Engineer: The target is an anti-anti-sigma factor from Catenuloplanes, and the binder is an antibody Fv, numbered sequentially along each chain.

Target: MKSEDGEGTIRLSISGDVDNDVAPALTDIIANAADQPGTGPIVVDLDRVSALTAAGIRALLEGRAAAERCDRPYRIVNVHDETAGHALRVSGLADIAEPVTVVHQRR

Starting design: VH: QVQLVQSGAEVKKPGSSVKVSCKASGYTFTDYDINWVRQAPGQGLEWMGRIYPKIGLIDYNGKFKGRVTITADKSTSTAYMELSSLRSEDTAVYYCARSELIQPDLDYWGQGTLVTVSS VL: DIVMTQTPLSLPVTPGEPASISCRSSKSLQRPYGRKKLYWYLQKPGQSPQLLIYQVSNRFSGVPDRFSGSGSGTDFTLKISRVEAEDVGVYYCAQDYNFTLTFGGGTKVEIK

How does the antibody sit?

Analyst: Every structure and binding effect here is a prediction model's plausible guess, not a measurement. The antibody covers a mostly helical face around target Arg58 and Glu62. Heavy-chain Asp33 and Asp59 form salt bridges with that arginine, while light-chain Arg31 and Lys37 pair with the glutamate. Heavy-chain Leu57 rests on target Ala54, Ile57 and Arg58, and light-chain Phe99 lies across target Ala23, Ala55, Arg58, Ala59 and Glu62.

Engineer: What does heavy-chain Asp59 to Ser do?

Analyst: It is predicted to destabilize the complex severely. The aspartate, in CDR-H2, both packs against target Arg58 and pairs with its charge. With serine, no reliable pose emerges, presumably because a short, neutral side chain cannot replace the salt bridge.

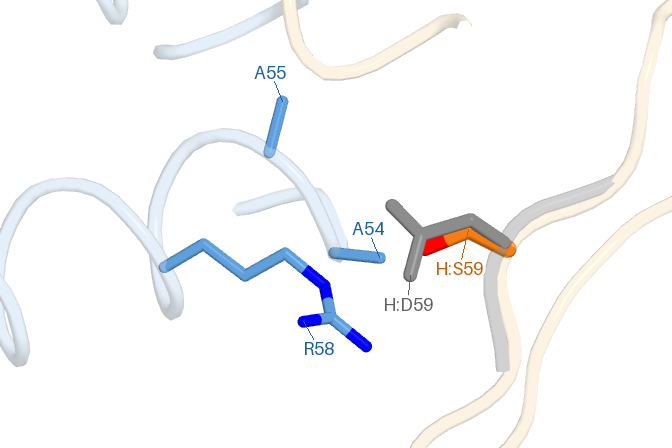
Heavy-chain Asp59 (gray) to Ser (orange), overlaid on the earlier pose, with target Ala54, Ala55 and Arg58 in blue. These views use one predicted model apiece and draw its polar contacts as dashes; a bond that most other predictions lack is treated as absent in the text.

Engineer: What about heavy-chain Leu57 to Gln and Asp59 to Glu, with light-chain Tyr97 to Leu and Phe99 to Asp?

Analyst: That design scores far below the start and cannot be placed confidently. The original residues cover target Pro24 and the patch around Arg58. Putting polar groups on that patch's alanines may be costly, but no edit is isolated.

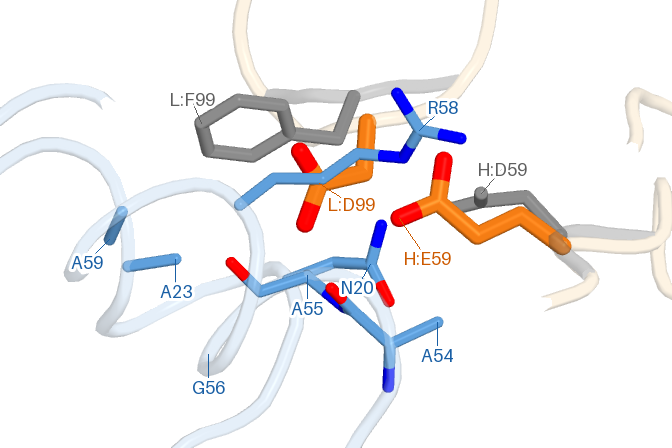
Light-chain Phe99 to Asp and heavy-chain Asp59 to Glu, overlaid on the earlier pose near target Ala55 and Arg58.

Engineer: And heavy-chain Leu101 to Trp?

Analyst: It is expected to be a weaker binder. The CDR-H3 leucine only grazes target Arg58 and Leu61. Tryptophan packs against target Leu61 and Glu62, but heavy-chain Ile102 loses target Ala65, suggesting that the ring disturbs its neighbor.

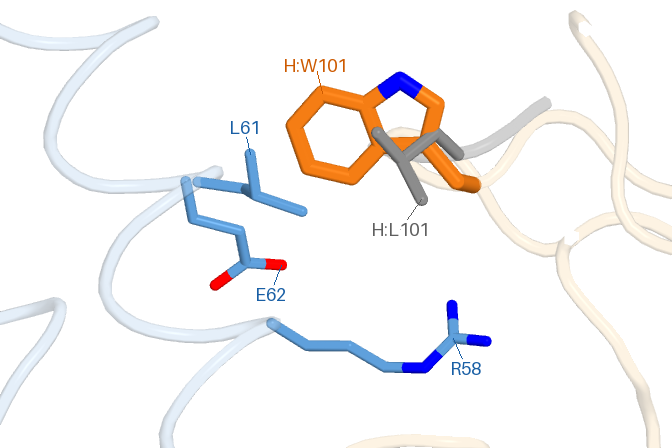
Heavy-chain Leu101 to Trp beside target Arg58, Leu61 and Glu62.

Engineer: How does heavy-chain Tyr52 to Ala fare?

Analyst: The calculation strongly disfavors it. Tyrosine makes only a glancing contact with target Arg58, yet alanine leaves the pose uncertain. That contact hardly explains the loss; the ring may support CDR-H2's shape.

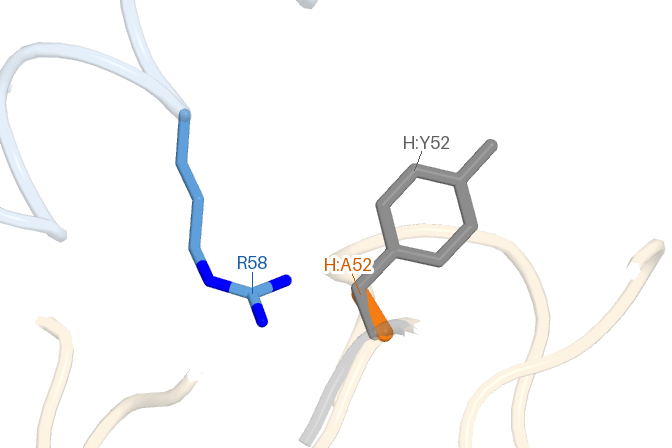
Heavy-chain Tyr52 to Ala, overlaid on the earlier pose beside target Arg58.

Engineer: What about light-chain Thr100 to Tyr?

Analyst: It is predicted to be beneficial, and this becomes the working design. Threonine hydrogen-bonds to target Asn20, which tyrosine merely brushes. However, light-chain Asn98 gains packing against target Pro24, so the benefit may come from how CDR-L3 settles.

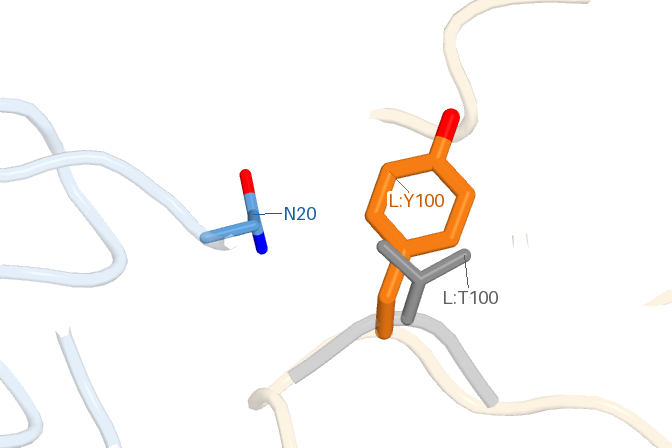
Light-chain Thr100 to Tyr beside target Asn20.

Engineer: On that background, what do heavy-chain Ile55 to Phe and light-chain Phe99 to Tyr do?

Analyst: The pair is predicted to be neutral and is not kept. Phenylalanine retains the contacts with target Ser91 and Gly92 and adds Leu61, while tyrosine adds hydrogen bonds to target Thr27 and Glu62. Light-chain Arg31 loses its salt bridge to that glutamate, perhaps offsetting the gains.

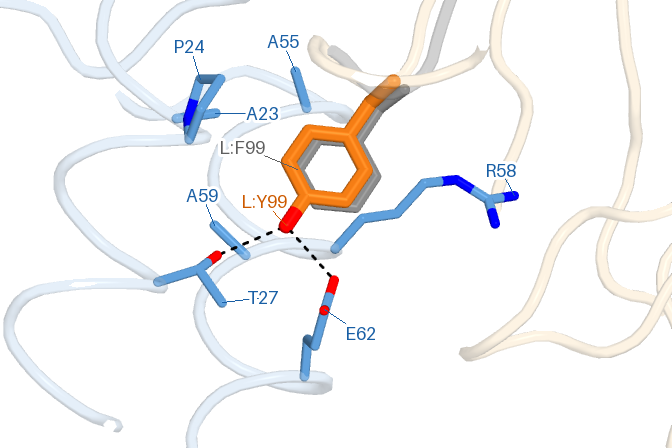
Light-chain Phe99 to Tyr among target Thr27, Arg58 and Glu62.

Engineer: Suppose those same two edits come with heavy-chain Pro104 to Gly and light-chain Tyr100 to Met?

Analyst: This scores above the working design, and all four edits carry forward. Light-chain Tyr99 makes the same hydrogen bonds, now without costing the salt bridge. Heavy-chain Phe55 covers target Ser91 and Gly92, as isoleucine does. Heavy-chain position 104 has no lasting target contact either way, and methionine, like tyrosine, only skims target Asn20. At least one of these two additions seems to matter, though their own contacts do not show why.

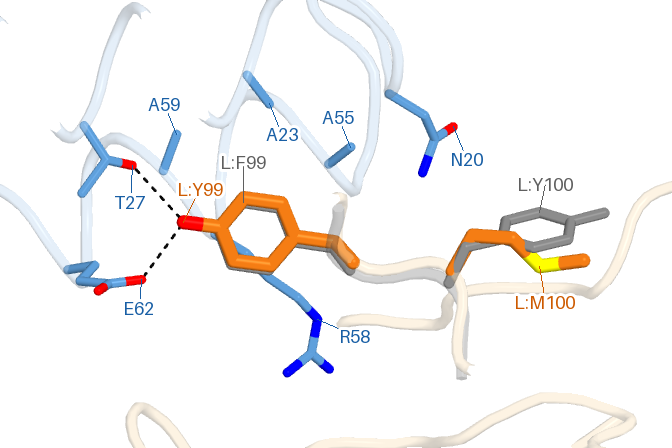
Light-chain Phe99 to Tyr and Tyr100 to Met, with target Asn20, Thr27, Arg58 and Glu62.

Engineer: What happens with light-chain Tyr99 to Asn?

Analyst: It is expected to be a much weaker binder, with no dependable pose. Asparagine can form hydrogen bonds, but it probably lacks the reach and broad surface that let the ring cover target Ala23, Ala55, Arg58 and Ala59.

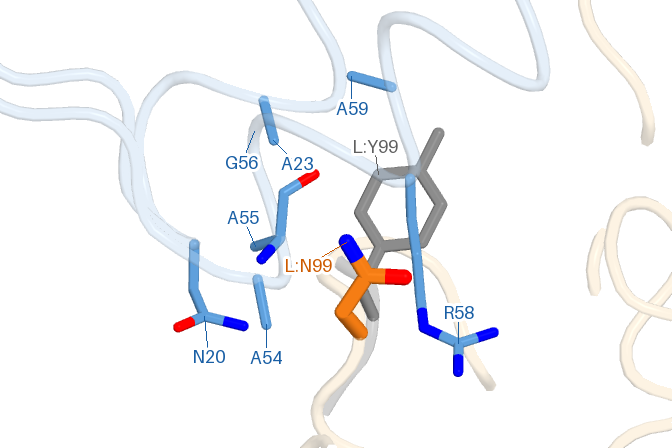
Light-chain Tyr99 to Asn, overlaid on the earlier pose near target Ala23, Ala55, Arg58 and Ala59.

Engineer: And heavy-chain Gly56 to Ala with light-chain Asn98 to Leu?

Analyst: Together they are predicted to be highly deleterious. Leucine keeps the backbone hydrogen bond to target Asn20 and the packing against Pro24, and heavy-chain position 56 stays off the target. Light-chain Tyr99 trades target Ala59 for Pro24, and heavy-chain Leu57 gains a backbone hydrogen bond to target Arg58. These shifts explain little; one possibility is that CDR-H2 needs glycine's backbone freedom.

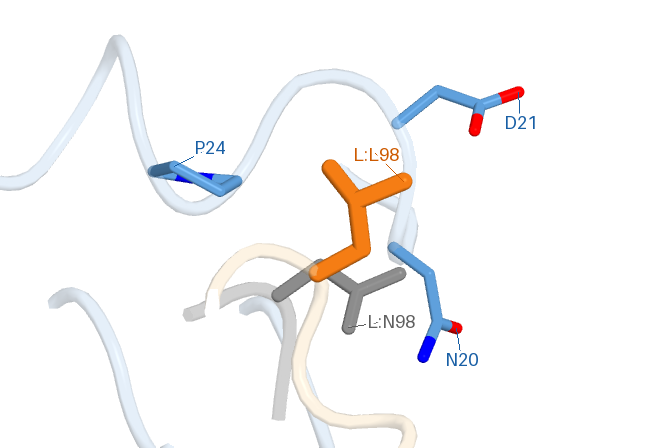
Light-chain Asn98 to Leu beside target Asn20, Asp21 and Pro24.

Engineer: What about light-chain Lys37 to Leu, Tyr97 to Leu, Asn98 to Lys and Tyr99 to Leu?

Analyst: The design scores far below the working design, and its placement is unresolved. Leucines cannot supply the salt bridge from light-chain Lys37 or the hydroxyl of Tyr99, both directed at target Glu62. That may contribute, as may the two edits facing target Pro24.

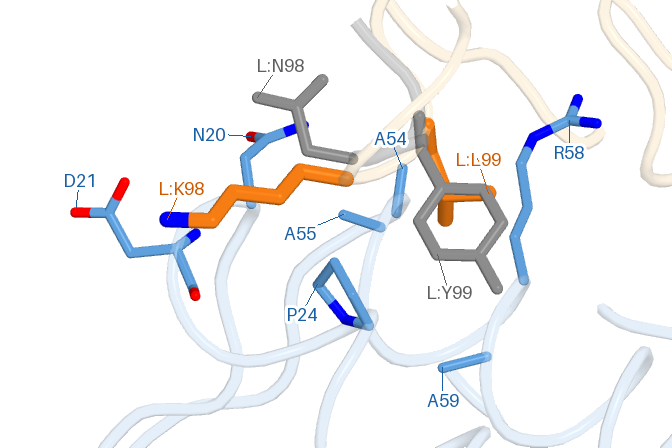
Light-chain Tyr99 to Leu and Asn98 to Lys, overlaid on the earlier pose near target Asn20, Pro24 and Arg58.

Engineer: How about heavy-chain Tyr52 to Phe and Leu57 to Asn, with light-chain Gly34 to Arg and Arg35 to Thr?

Analyst: These are predicted to destabilize the complex greatly. Heavy-chain Asn57 touches target Leu61 instead of Ala54, Ile57 and Arg58, and heavy-chain Phe52 loses the faint contact with that arginine. Light-chain Arg34 only grazes target Asp28. Hydrogen bonds disappear from the backbone of light-chain position 35 to target Glu62 and from light-chain Tyr33 to target Asn32. The blame cannot be apportioned.

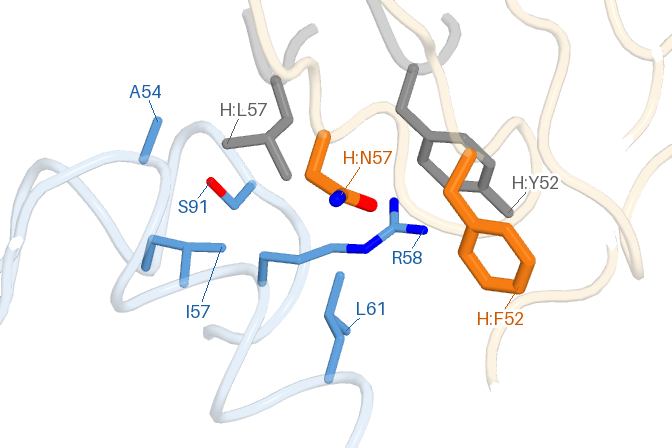
Heavy-chain Leu57 to Asn and Tyr52 to Phe, with target Ala54, Ile57, Arg58 and Leu61.

Engineer: And heavy-chain Phe55 to Ser and Gly56 to Trp, with light-chain Tyr33 to Asn and Tyr99 to Phe?

Analyst: The set is strongly disfavored by the calculation, which finds no convincing pose. It removes the rings covering target Ser91 and Gly92 and target Ala31, Asn32 and Asp35, and puts bulk in place of glycine. Those changes seem likelier causes than light-chain Phe99, which the starting design accommodates.

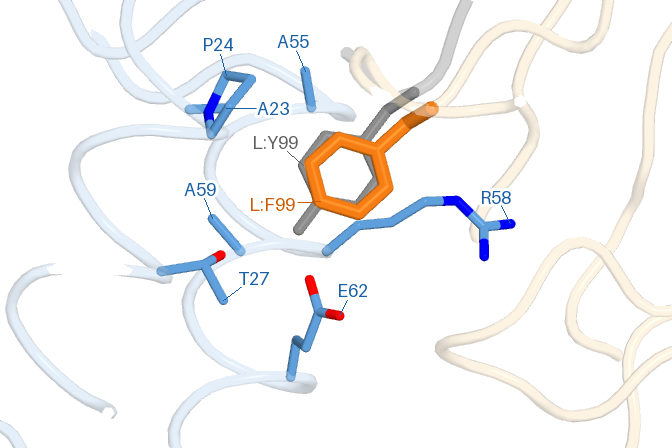
Light-chain Tyr99 to Phe among target Thr27, Arg58 and Glu62.

Engineer: What do heavy-chain Ile102 to Thr and light-chain Gly34 to Leu do?

Analyst: The result is expected to be a stronger binder and becomes the working design. Where glycine skims target Asp28 and Glu62, leucine packs against target Thr27 and Ala31. Threonine keeps target Leu61 and trades Glu62 for Arg58, while heavy-chain Gln103 gains a hydrogen bond to that glutamate. Together these apparently outweigh losing the contacts of light-chain Arg31 and Pro32 with target Asp28.

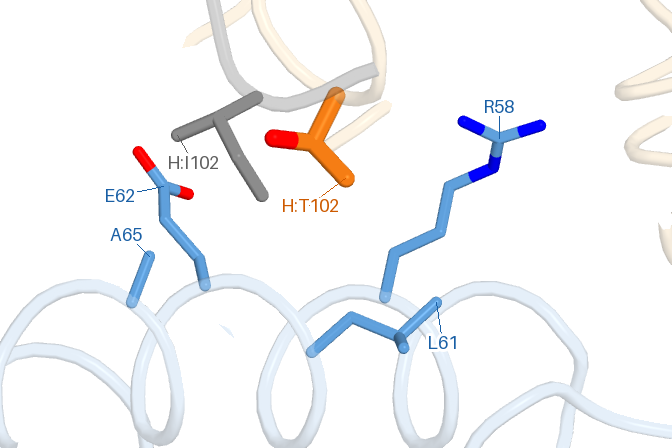
Heavy-chain Ile102 to Thr beside target Arg58, Leu61, Glu62 and Ala65.

Engineer: What about heavy-chain Phe55 to Met, with light-chain Gln30 to Leu, Leu34 to Gly and Met100 to Thr?

Analyst: That combination is predicted to be very deleterious. Methionine preserves phenylalanine's contacts, and light-chain Leu30 loses only a slight touch on target Asp28. Light-chain Thr100 and Arg31 regain their bonds to target Asn20 and Asp28, respectively. But the packing of light-chain Leu34 goes, as do the hydrogen bond from heavy-chain Gln103 and some packing against target Pro24 and Asp35. The restored polar contacts seem poor compensation.

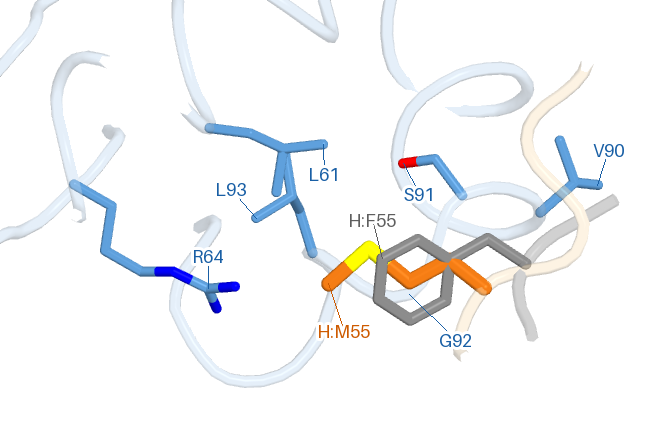
Heavy-chain Phe55 to Met beside target Leu61, Ser91 and Gly92.

Engineer: And heavy-chain Leu57 to Tyr with light-chain Tyr33 to Glu?

Analyst: It scores far below the working design and lacks a trustworthy pose. Tyrosine may be too large for leucine's place on target Ala54, Ile57 and Arg58. Glutamate, meanwhile, replaces a packed ring with a negative charge near target Asp35. Either could be responsible.

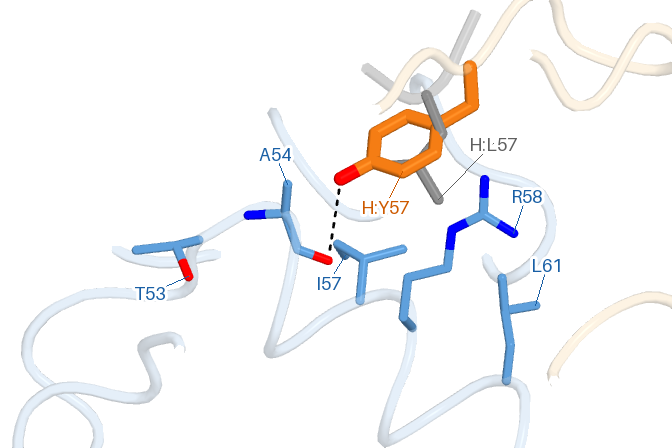
Heavy-chain Leu57 to Tyr, overlaid on the earlier pose near target Ala54, Ile57 and Arg58.

Engineer: How does heavy-chain Ile51 to Val fare?

Analyst: It is predicted to be neutral, so isoleucine stays. The shorter valine loses a marginal contact with target Arg58 that apparently contributes little.

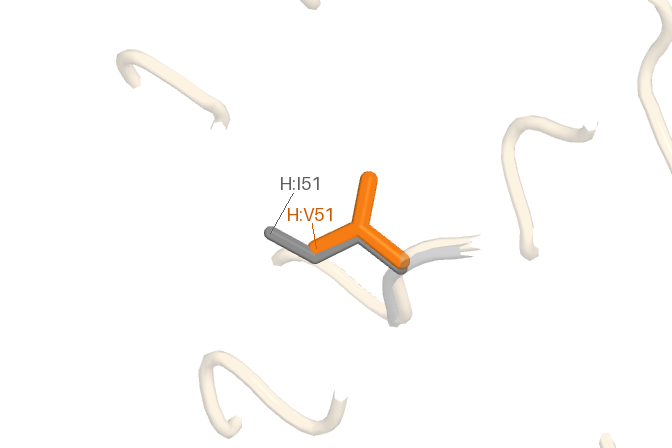
Heavy-chain Ile51 to Val, with no target residue close enough to draw.

Engineer: What about heavy-chain Thr102 to Trp with light-chain Tyr97 to Leu?

Analyst: The calculation disfavors this heavily. Leucine still rests on target Pro24. Tryptophan keeps target Leu61 but shifts from Arg58 to Glu62, and heavy-chain Gln103 loses its hydrogen bond there. Crowding in CDR-H3 is plausible, although losing the light-chain ring may also matter.

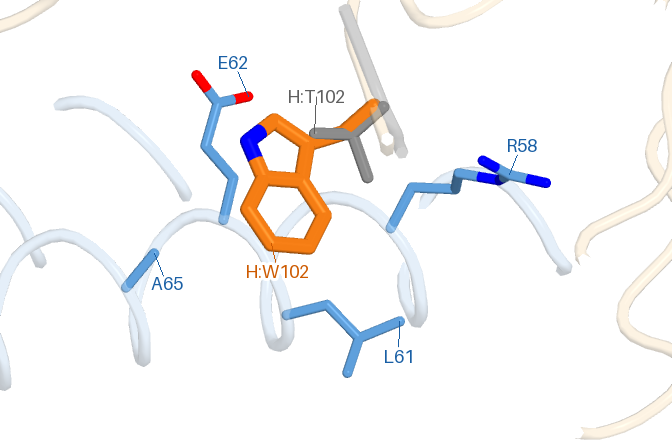
Heavy-chain Thr102 to Trp beside target Arg58, Leu61, Glu62 and Ala65.

Engineer: And light-chain Met100 to Phe?

Analyst: It scores about level with the working design, and methionine stays. Both side chains just brush target Asn20. Gains elsewhere, including a hydrogen bond from heavy-chain Thr102 to target Arg58, may balance light-chain Tyr33 losing its packing against target Ala31 and its hydrogen bond to Asn32.

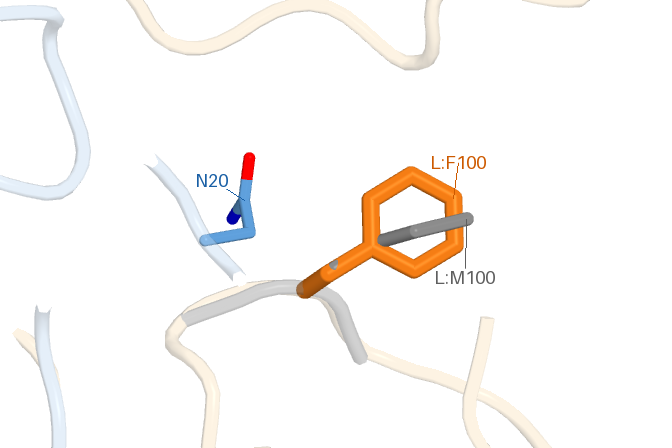
Light-chain Met100 to Phe beside target Asn20.

Engineer: Which design is best overall?

Analyst: The working design, which is expected to be a much stronger binder than the start and has a confidently predicted interface. It carries heavy-chain Ile55 to Phe, Ile102 to Thr and Pro104 to Gly, plus light-chain Gly34 to Leu, Phe99 to Tyr and Thr100 to Met.

Final design: VH: QVQLVQSGAEVKKPGSSVKVSCKASGYTFTDYDINWVRQAPGQGLEWMGRIYPKFGLIDYNGKFKGRVTITADKSTSTAYMELSSLRSEDTAVYYCARSELTQGDLDYWGQGTLVTVSS VL: DIVMTQTPLSLPVTPGEPASISCRSSKSLQRPYLRKKLYWYLQKPGQSPQLLIYQVSNRFSGVPDRFSGSGSGTDFTLKISRVEAEDVGVYYCAQDYNYMLTFGGGTKVEIK

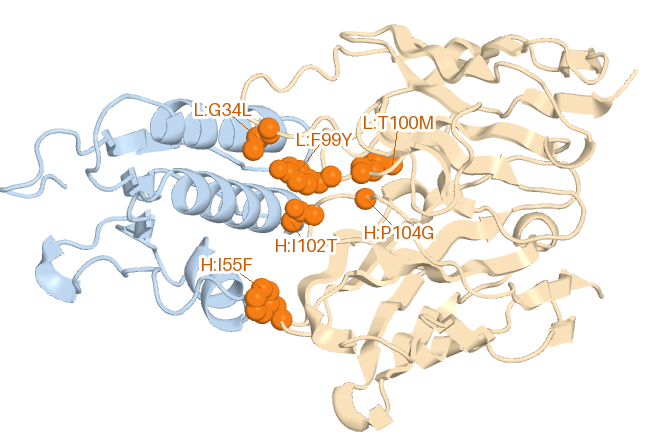
The final complex, with the target pale blue, the binder pale orange and the changed side chains as orange spheres.

Engineer: So what does this target want from a binder?

Analyst: The predictions favor complementary charges surrounded by close packing. Target Arg58 takes carboxylates from heavy-chain Asp33 and Asp59. Target Glu62 takes positive charges from light-chain Arg31 and Lys37, and hydrogen bonds from heavy-chain Gln103 and light-chain Tyr99. The alanine-rich patch beside them suits an aromatic ring at light-chain 99 and, judging from combined edits, leucine at heavy-chain 57.

Around that core, light-chain 100 does well with a larger side chain such as tyrosine, methionine or phenylalanine. Leucine at light-chain 34 and threonine at heavy-chain 102 are favored as a pair. The predictions argue against cutting back heavy-chain Tyr52, neutralizing heavy-chain Asp59 or placing tryptophan at heavy-chain 101. More tentatively, they favor keeping heavy-chain Gly56 and light-chain Tyr33 and Tyr97. An added contact is best judged alongside what its neighbors lose.